The binder covers a patch on a DUF6950 family protein from Euryhalocaulis caribicus, made up of one face of a helix near the N-terminus, two nearby loops and a little of a strand. Histidines and basic side chains sit there beside a few hydrophobic ones.

Target sequence: MKRREDWEQRLHAWHRETLNVPHDWGRNNCAFRAAGAIKAMTGEDLAKGFRVKVRSKKGFTKLMRDEGWDTLEDIADAFLTRTERPLRGDLVMLEGPNGDFFGIKVGKTAVGPTQRGLEHVSMLQMKAAWRVGENA

Starting binder, a 70-residue minibinder: SEFLSSEKVDELMNIIGKIAQDEEGKEIAAELLRELKERASKEDLLDALFDNKYFQQNKDSDEFLNIILE

The predicted pose of the binder on its target:
Amino acid sequence: MKRREDWEQRLHAWHRETLNVPHDWGRNNCAFRAAGAIKAMTGEDLAKGFRVKVRSKKGFTKLMRDEGWDTLEDIADAFLTRTERPLRGDLVMLEGPNGDFFGIKVGKTAVGPTQRGLEHVSMLQMKAAWRVGENA
Amino acid sequence: SEFLSSEKVDELMNIIGKIAQDEEGKEIAAELLRELKERASKEDLLDALFDNKYFQQNKDSDEFLNIILE
């Protein structure tokens, strides 16, 4: 997949539009939220086909089991290539007090879901990263 | 001329973002950003804009992003 020519504007718009959208295991979990950012930048929805199968935390856990994914990292590995040097717009795995979650690198920080919506998280909490787009 | 450090760019962009929160301050904030462009790298400006909640909360922040990307 490739980033759109205006991917910075689309990432910025995605961030503003989702800033206060609350976490929801059925429609706005950390994986589907990250897939939304990737869709904004590339036009490709990596969560297409999975969104209809997930309505709850149990539904998300079942999806992971059915696909053979043990961790969130396994999900990202299925669709994207790892990088040791994430750039703006890349997918990252961040370590938090309640476990690992996906975020998007936006600058010196990443944005990821918290209890209150999207918040900035230090890249010092990054444990893995994946390249979004061949032309990044 | 010598570019400002990324830390100084962050500080100035935070000030610009606060000024831009008010309708009366938006034109002044845009002028300040254009001056800052003369003294800062594009990557530092993009980092500062994307890291800064004042720009993300402002519906008119697309104008500031477009100024940086010009």

Binder helix 3 lays Phe50 against target Glu8, Leu11, His12, Arg88 and Val106. Binder Glu43 and Asp47 pair with target Arg88, while binder Ser6, Asp10 and Asp51 engage the loop around target Lys108. Binder helices 4 and 5 follow the target helix.

All structures here are computed, and every verdict on binding comes from a predicted score for the interface, not a measurement. Each step mutates the current lead and is compared with it.

## Step 1

With S6Q/F55K, predicted affinity falls. Binder Lys55 hydrogen-bonds to target His12 and His15 and packs on Arg16 and Leu19, far more contact than Phe55 makes. But binder Gln6 loses the serine's hydrogen bond to target Lys108, and the pose shifts, breaking the salt bridges from binder Asp10, Glu43 and Asp47. Those losses probably outweigh the new contacts.

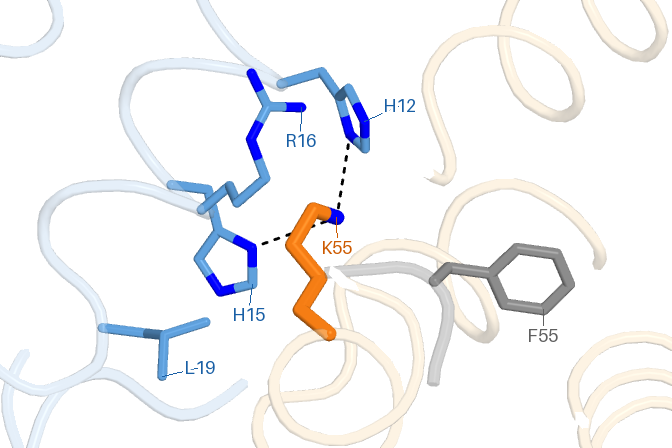
F55K near target His12, His15, Arg16 and Leu19, with the old binder laid onto the new pose (old side chain gray, new orange, target residues blue). In every panel, a dashed line is a polar contact in that particular model; a bond that most other predictions lack is treated as absent in the text.

## Step 2

D47S/K53I/Q57R/L69H gives a large predicted loss. Binder Ile53 and Arg57 gain packing on target Leu19, and binder His69 trades packing for a hydrogen bond to target Glu8. Binder Ser47 cannot form the salt bridge to target Arg88, which also loses contact with binder Phe50. That loosening is a plausible cause.

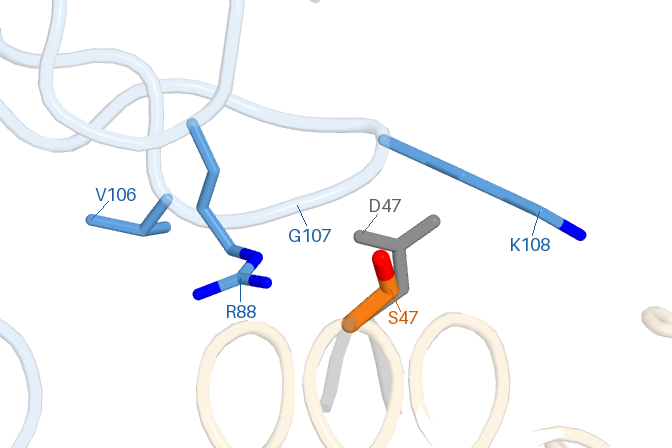
D47S beside target Arg88, Val106, Gly107 and Lys108.

## Step 3

L12Q/E38K/K59P is a better predicted binder and becomes the current lead. Binder positions 12 and 38 make no steady target contact, and loop position 59 only grazes target Arg16 before and after. That arginine swaps its salt bridge with binder Asp62 for a backbone hydrogen bond with binder Asn58. Proline may stiffen the loop, but the contacts do not clearly explain the gain.

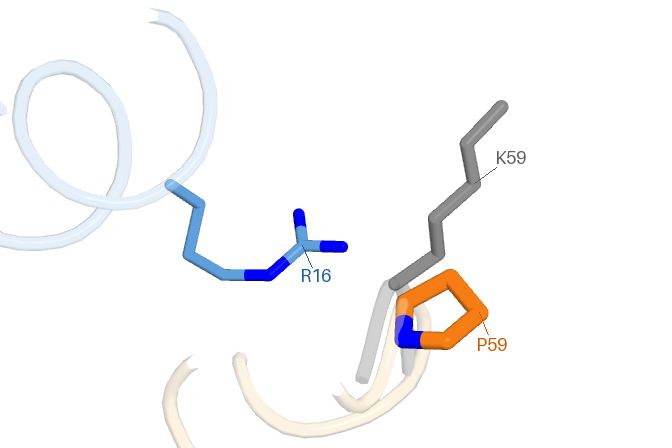
K59P near target Arg16.

## Step 4

Predicted affinity falls sharply with D10L/D47T. Two acids on binder helices 1 and 3 become neutral, removing their salt bridges to target Lys108 and Arg88 respectively. Binder Glu43 also loses its backbone hydrogen bond with that arginine. Binder Asp62 regains target Arg16, apparently too little compensation.

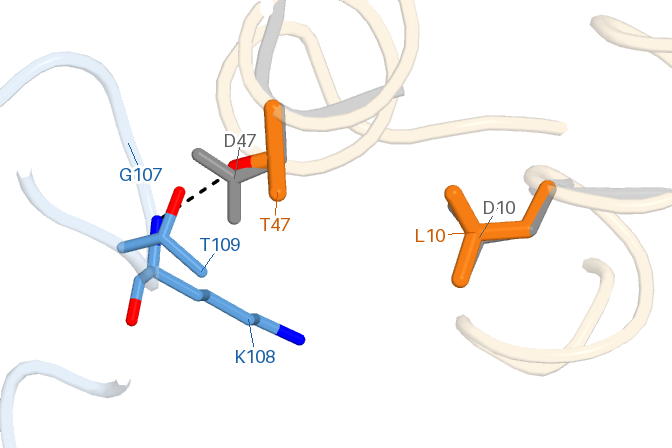
D47T and D10L near target Gly107, Lys108 and Thr109, with the old binder laid onto the new pose.

## Step 5

L49F/F50Y/L65T is far inferior by the score, and no reliable pose emerges. Binder Phe50, closely surrounded by target residues, gains a hydroxyl that may be hard to bury. Threonine shortens binder Leu65, which packs on target Gln9 and His12 in the lead, while binder position 49 grows larger. The three effects cannot be separated.

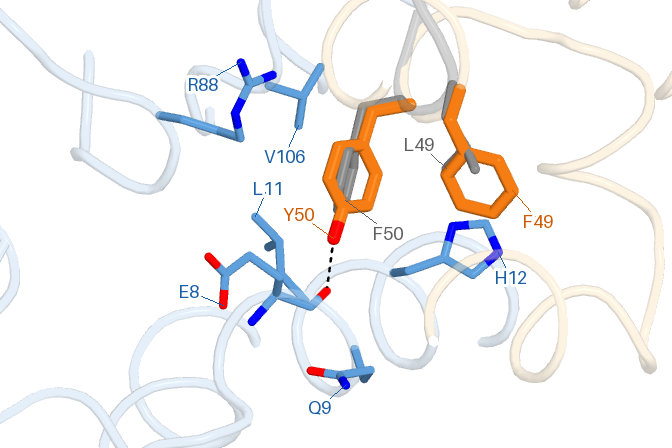
F50Y and L49F with target Glu8, Gln9, Leu11, His12, Arg88 and Val106.

## Step 6

D47Q/F50W/Q56Y is a much poorer predicted binder. Binder Trp50 reaches target His15, Val111 and His120 but leaves Glu8 and Arg88. Binder Gln47 gives up the Arg88 salt bridge for contact with target Lys108, which loses binder Ser6 and Asp10. Binder Tyr56 trades hydrogen bonds for wider packing. The larger side chains seem to find new partners at the expense of the charged ones.

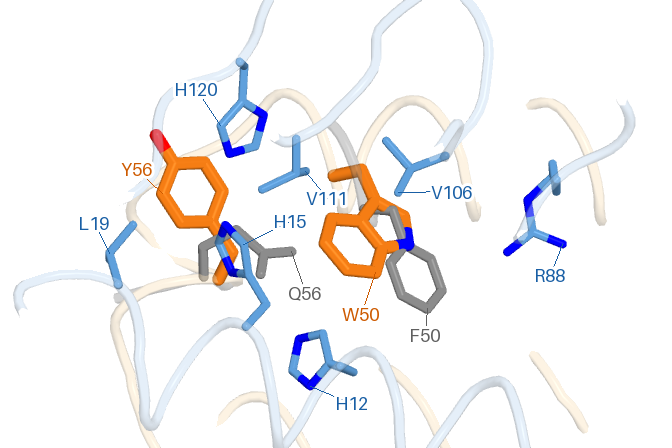
F50W and Q56Y among target His12, His15, Leu19, Arg88, Val106, Val111 and His120.

## Step 7

For E7Q/L46M/D47E/F55Y, the predicted loss is large, and the binder cannot be placed with confidence. Binder Glu7 and Phe55 are marginal in the lead, whereas Leu46 and Asp47 both hold target Arg88. Glutamate keeps the charge but adds a carbon, so reach may matter too, although four mutations leave that uncertain.

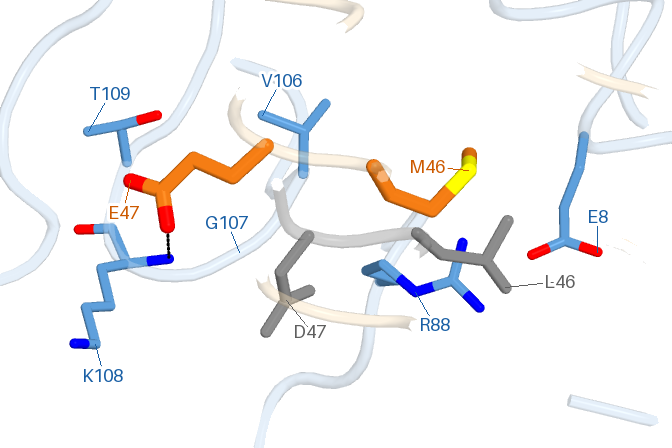
D47E and L46M with target Glu8, Arg88 and Val106 through Thr109.

## Step 8

S6T/E7Q/D10T/D62E makes predicted affinity fall steeply. Binder helix 1 loses both the Ser6 hydrogen bond and the Asp10 salt bridge to target Lys108, and binder Glu62 only brushes the target helix. Binder Asp47 is unchanged, which suggests that the lysine contacts matter in their own right.

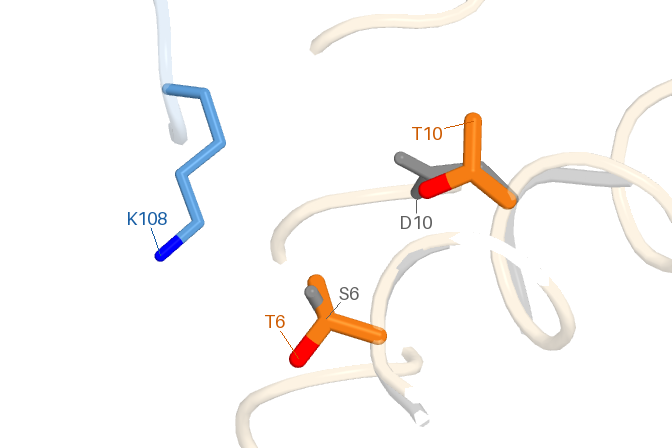
S6T and D10T near target Lys108.

## Step 9

L46D/D47A/S61D is far inferior by the score and yields no trustworthy pose. The acid moves one position along binder helix 3, replacing the leucine that packs on target Arg88. Binder Ser61, which hydrogen-bonds to target His12, is replaced too. A nearby negative charge is apparently not enough to rescue this combination.

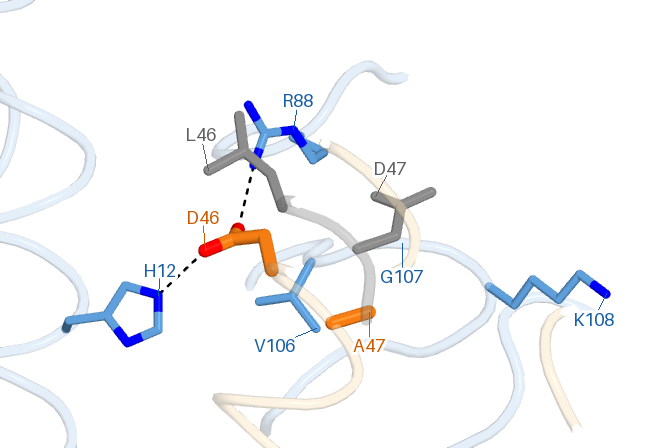
L46D and D47A with target His12, Arg88, Val106, Gly107 and Lys108.

## Step 10

D47N/N58D is a poorer predicted binder. Binder Asn47 keeps aspartate's shape and its packing on target Gly107, but offers target Arg88 only a neutral hydrogen bond. Binder Asp58 loses the backbone hydrogen bond with target Arg16. This is a milder loss than the earlier ones involving position 47, perhaps because some hold on Arg88 survives.

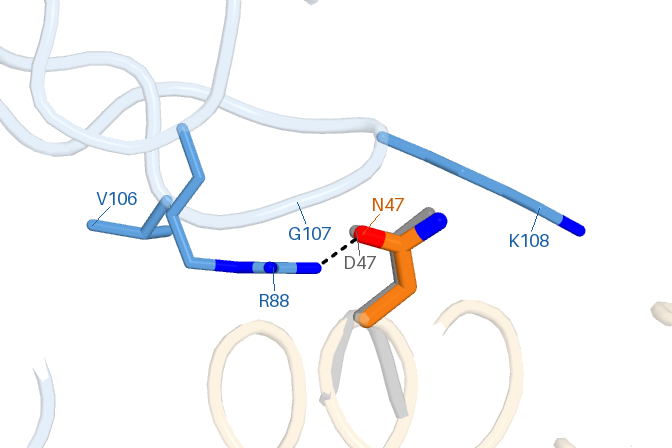
D47N beside target Arg88, Val106, Gly107 and Lys108.

## Step 11

With K26V/K37A/Q56I/D62G comes a predicted loss. Binder Ile56 gives up glutamine's hydrogen bond to target His15 but still packs there and adds target Leu19. Binder position 62 remains marginal, and the two helix 2 positions have no steady target contact. These small changes do not identify a cause.

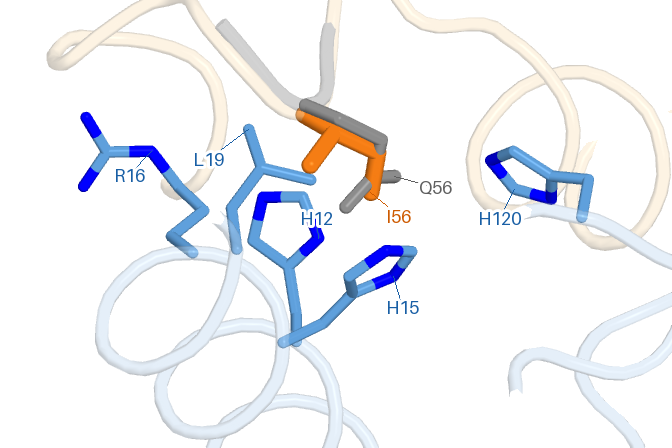
Q56I near target His12, His15, Arg16, Leu19 and His120.

## Step 12

Predicted affinity rises with Q56I/Q57K, and both mutations join the current lead. Binder Ile56 packs on target His15 and keeps the backbone hydrogen bond with Arg16, while binder Lys57 only skims target Arg16 and Leu19. The His15 hydrogen bond thus looks dispensable. Since Q56I also appears in step 11, its companions probably decide the result.

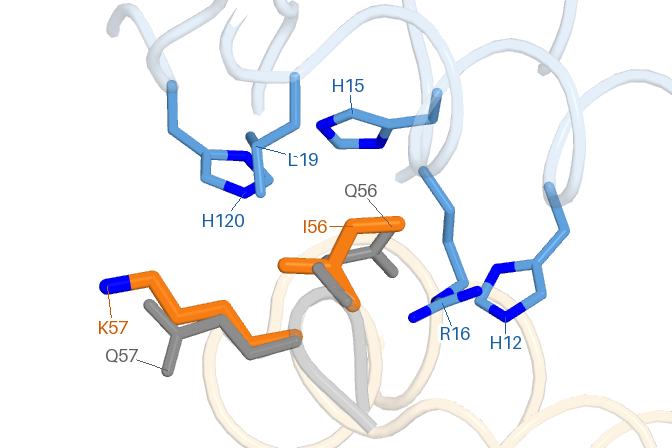
Q56I and Q57K near target His12, His15, Arg16, Leu19 and His120.

## Step 13

E43W/L49K brings a large predicted loss, with no dependable pose. Tryptophan removes binder Glu43's salt bridge to target Arg88. Lysine replaces a hydrophobic residue of binder helix 3 with a positive charge near target His12. Either could unsettle the complex.

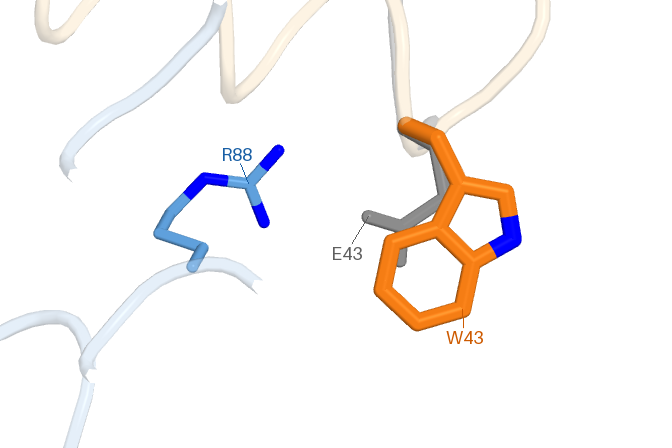
E43W near target Arg88, with the variant laid onto the earlier design's pose.

## Step 14

S41R/D62G leaves predicted affinity about level, and the lead stays. Binder loop position 41 has no steady target contact either way, and position 62 just grazes target His12 with or without a side chain. The acid there appears unnecessary.

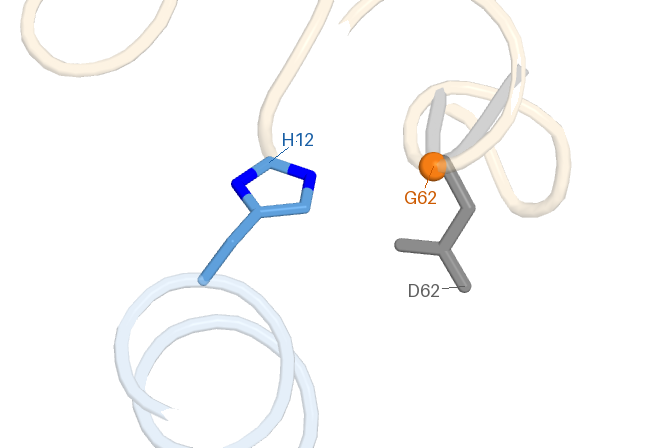
D62G near target His12.

## Step 15

M13I/L49F/Y54L/D62G is superior by the score and becomes the current lead. Binder Phe49 packs on target His12, which leucine hardly reaches, and binder Phe50 adds a backbone hydrogen bond with target His120. Binder positions 13 and 54 make no steady target contact, and 62 stays marginal.

An aromatic ring against histidine is a plausible source of the gain, though it is not isolated. L49F's presence here also points toward F50Y or L65T as the trouble in step 5.

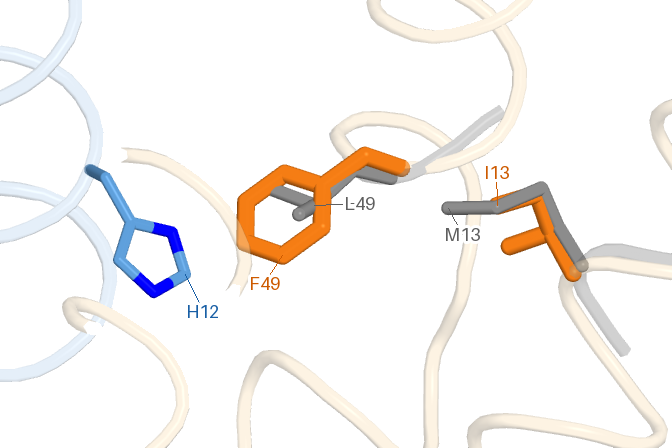
L49F and M13I, with target His12.

## Step 16

Predicted affinity falls a long way with E7Y/L46Q/F49Y/L65N, and the pose becomes uncertain. Binder Glu7 is peripheral, but the other mutations add polar groups where the lead packs on target Arg88, His12 and Gln9. Burying those groups without partners would be costly, which may explain the result.

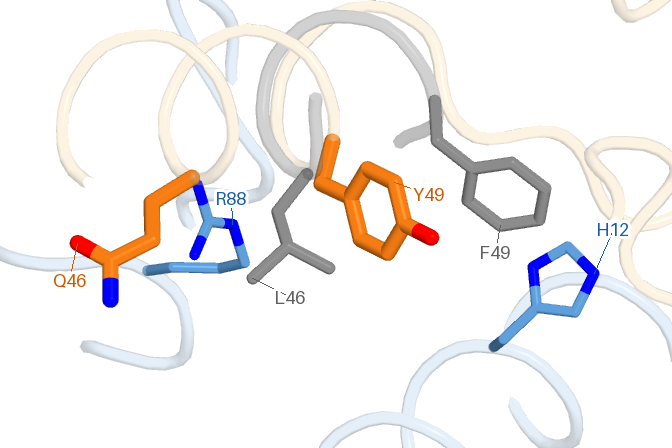
L46Q and F49Y near target His12 and Arg88, with the variant laid onto the earlier design's pose.

## Step 17

E43D/D47E/F49K is a far poorer predicted binder, again without a credible pose. Both binder acids facing target Arg88 keep their charge but change length, and lysine replaces the ring against target His12. D47E and Lys49 each appear in an earlier large loss, so neither can be singled out.

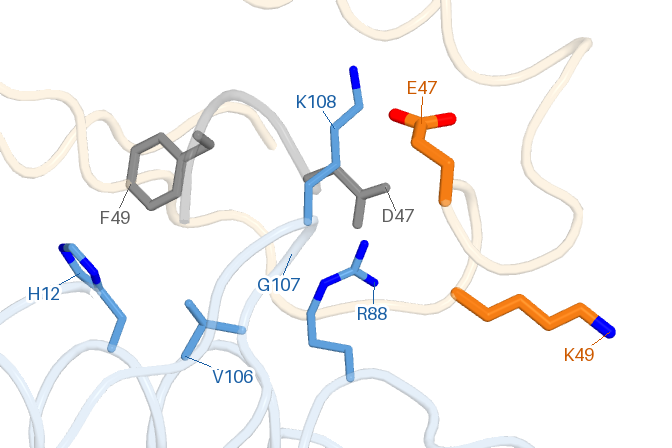
D47E and F49K near target His12, Arg88, Val106, Gly107 and Lys108, with the variant laid onto the earlier design's pose.

## What the target wants

The best design comes from step 15 and carries L12Q/M13I/E38K/L49F/Y54L/Q56I/Q57K/K59P/D62G. It is a far better predicted binder than the start, with a confidently modelled interface.

Final sequence: SEFLSSEKVDEQINIIGKIAQDEEGKEIAAELLRELKKRASKEDLLDAFFDNKLFIKNPDSGEFLNIILE

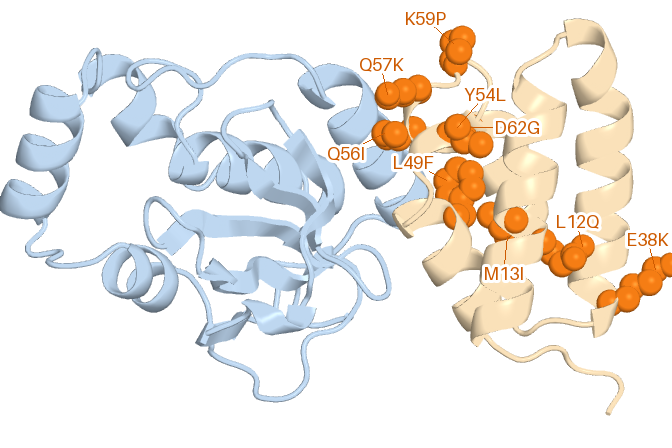
The final complex, with the target pale blue, the binder pale orange and side chains that differ from the start as orange spheres.

The predictions favor keeping binder Glu43 and Asp47 on target Arg88, with binder Leu46 packed alongside, and binder Ser6 and Asp10 on target Lys108. Every variant that replaces Asp47 loses, although none changes it alone. Binder Asp51 hydrogen-bonds to target Lys108 and Thr109 but is never tested.

Along the target helix, they favor hydrophobic side chains on the binder: Phe49 and Phe50 around target His12, Ile56 on His15, and Leu65 and Leu69 by Gln9. Binder Ser61, Asn58 and Asn66 add hydrogen bonds to target His12, Arg16 and Gln9 respectively, while binder position 62 needs no acid.

They disfavor variants that neutralize or resize the acids facing target Arg88, enlarge binder Phe50, or put polar groups at binder positions 46, 49 and 65. Extra packing on target Leu19 does not make up for loosening the hold on Arg88 or Lys108.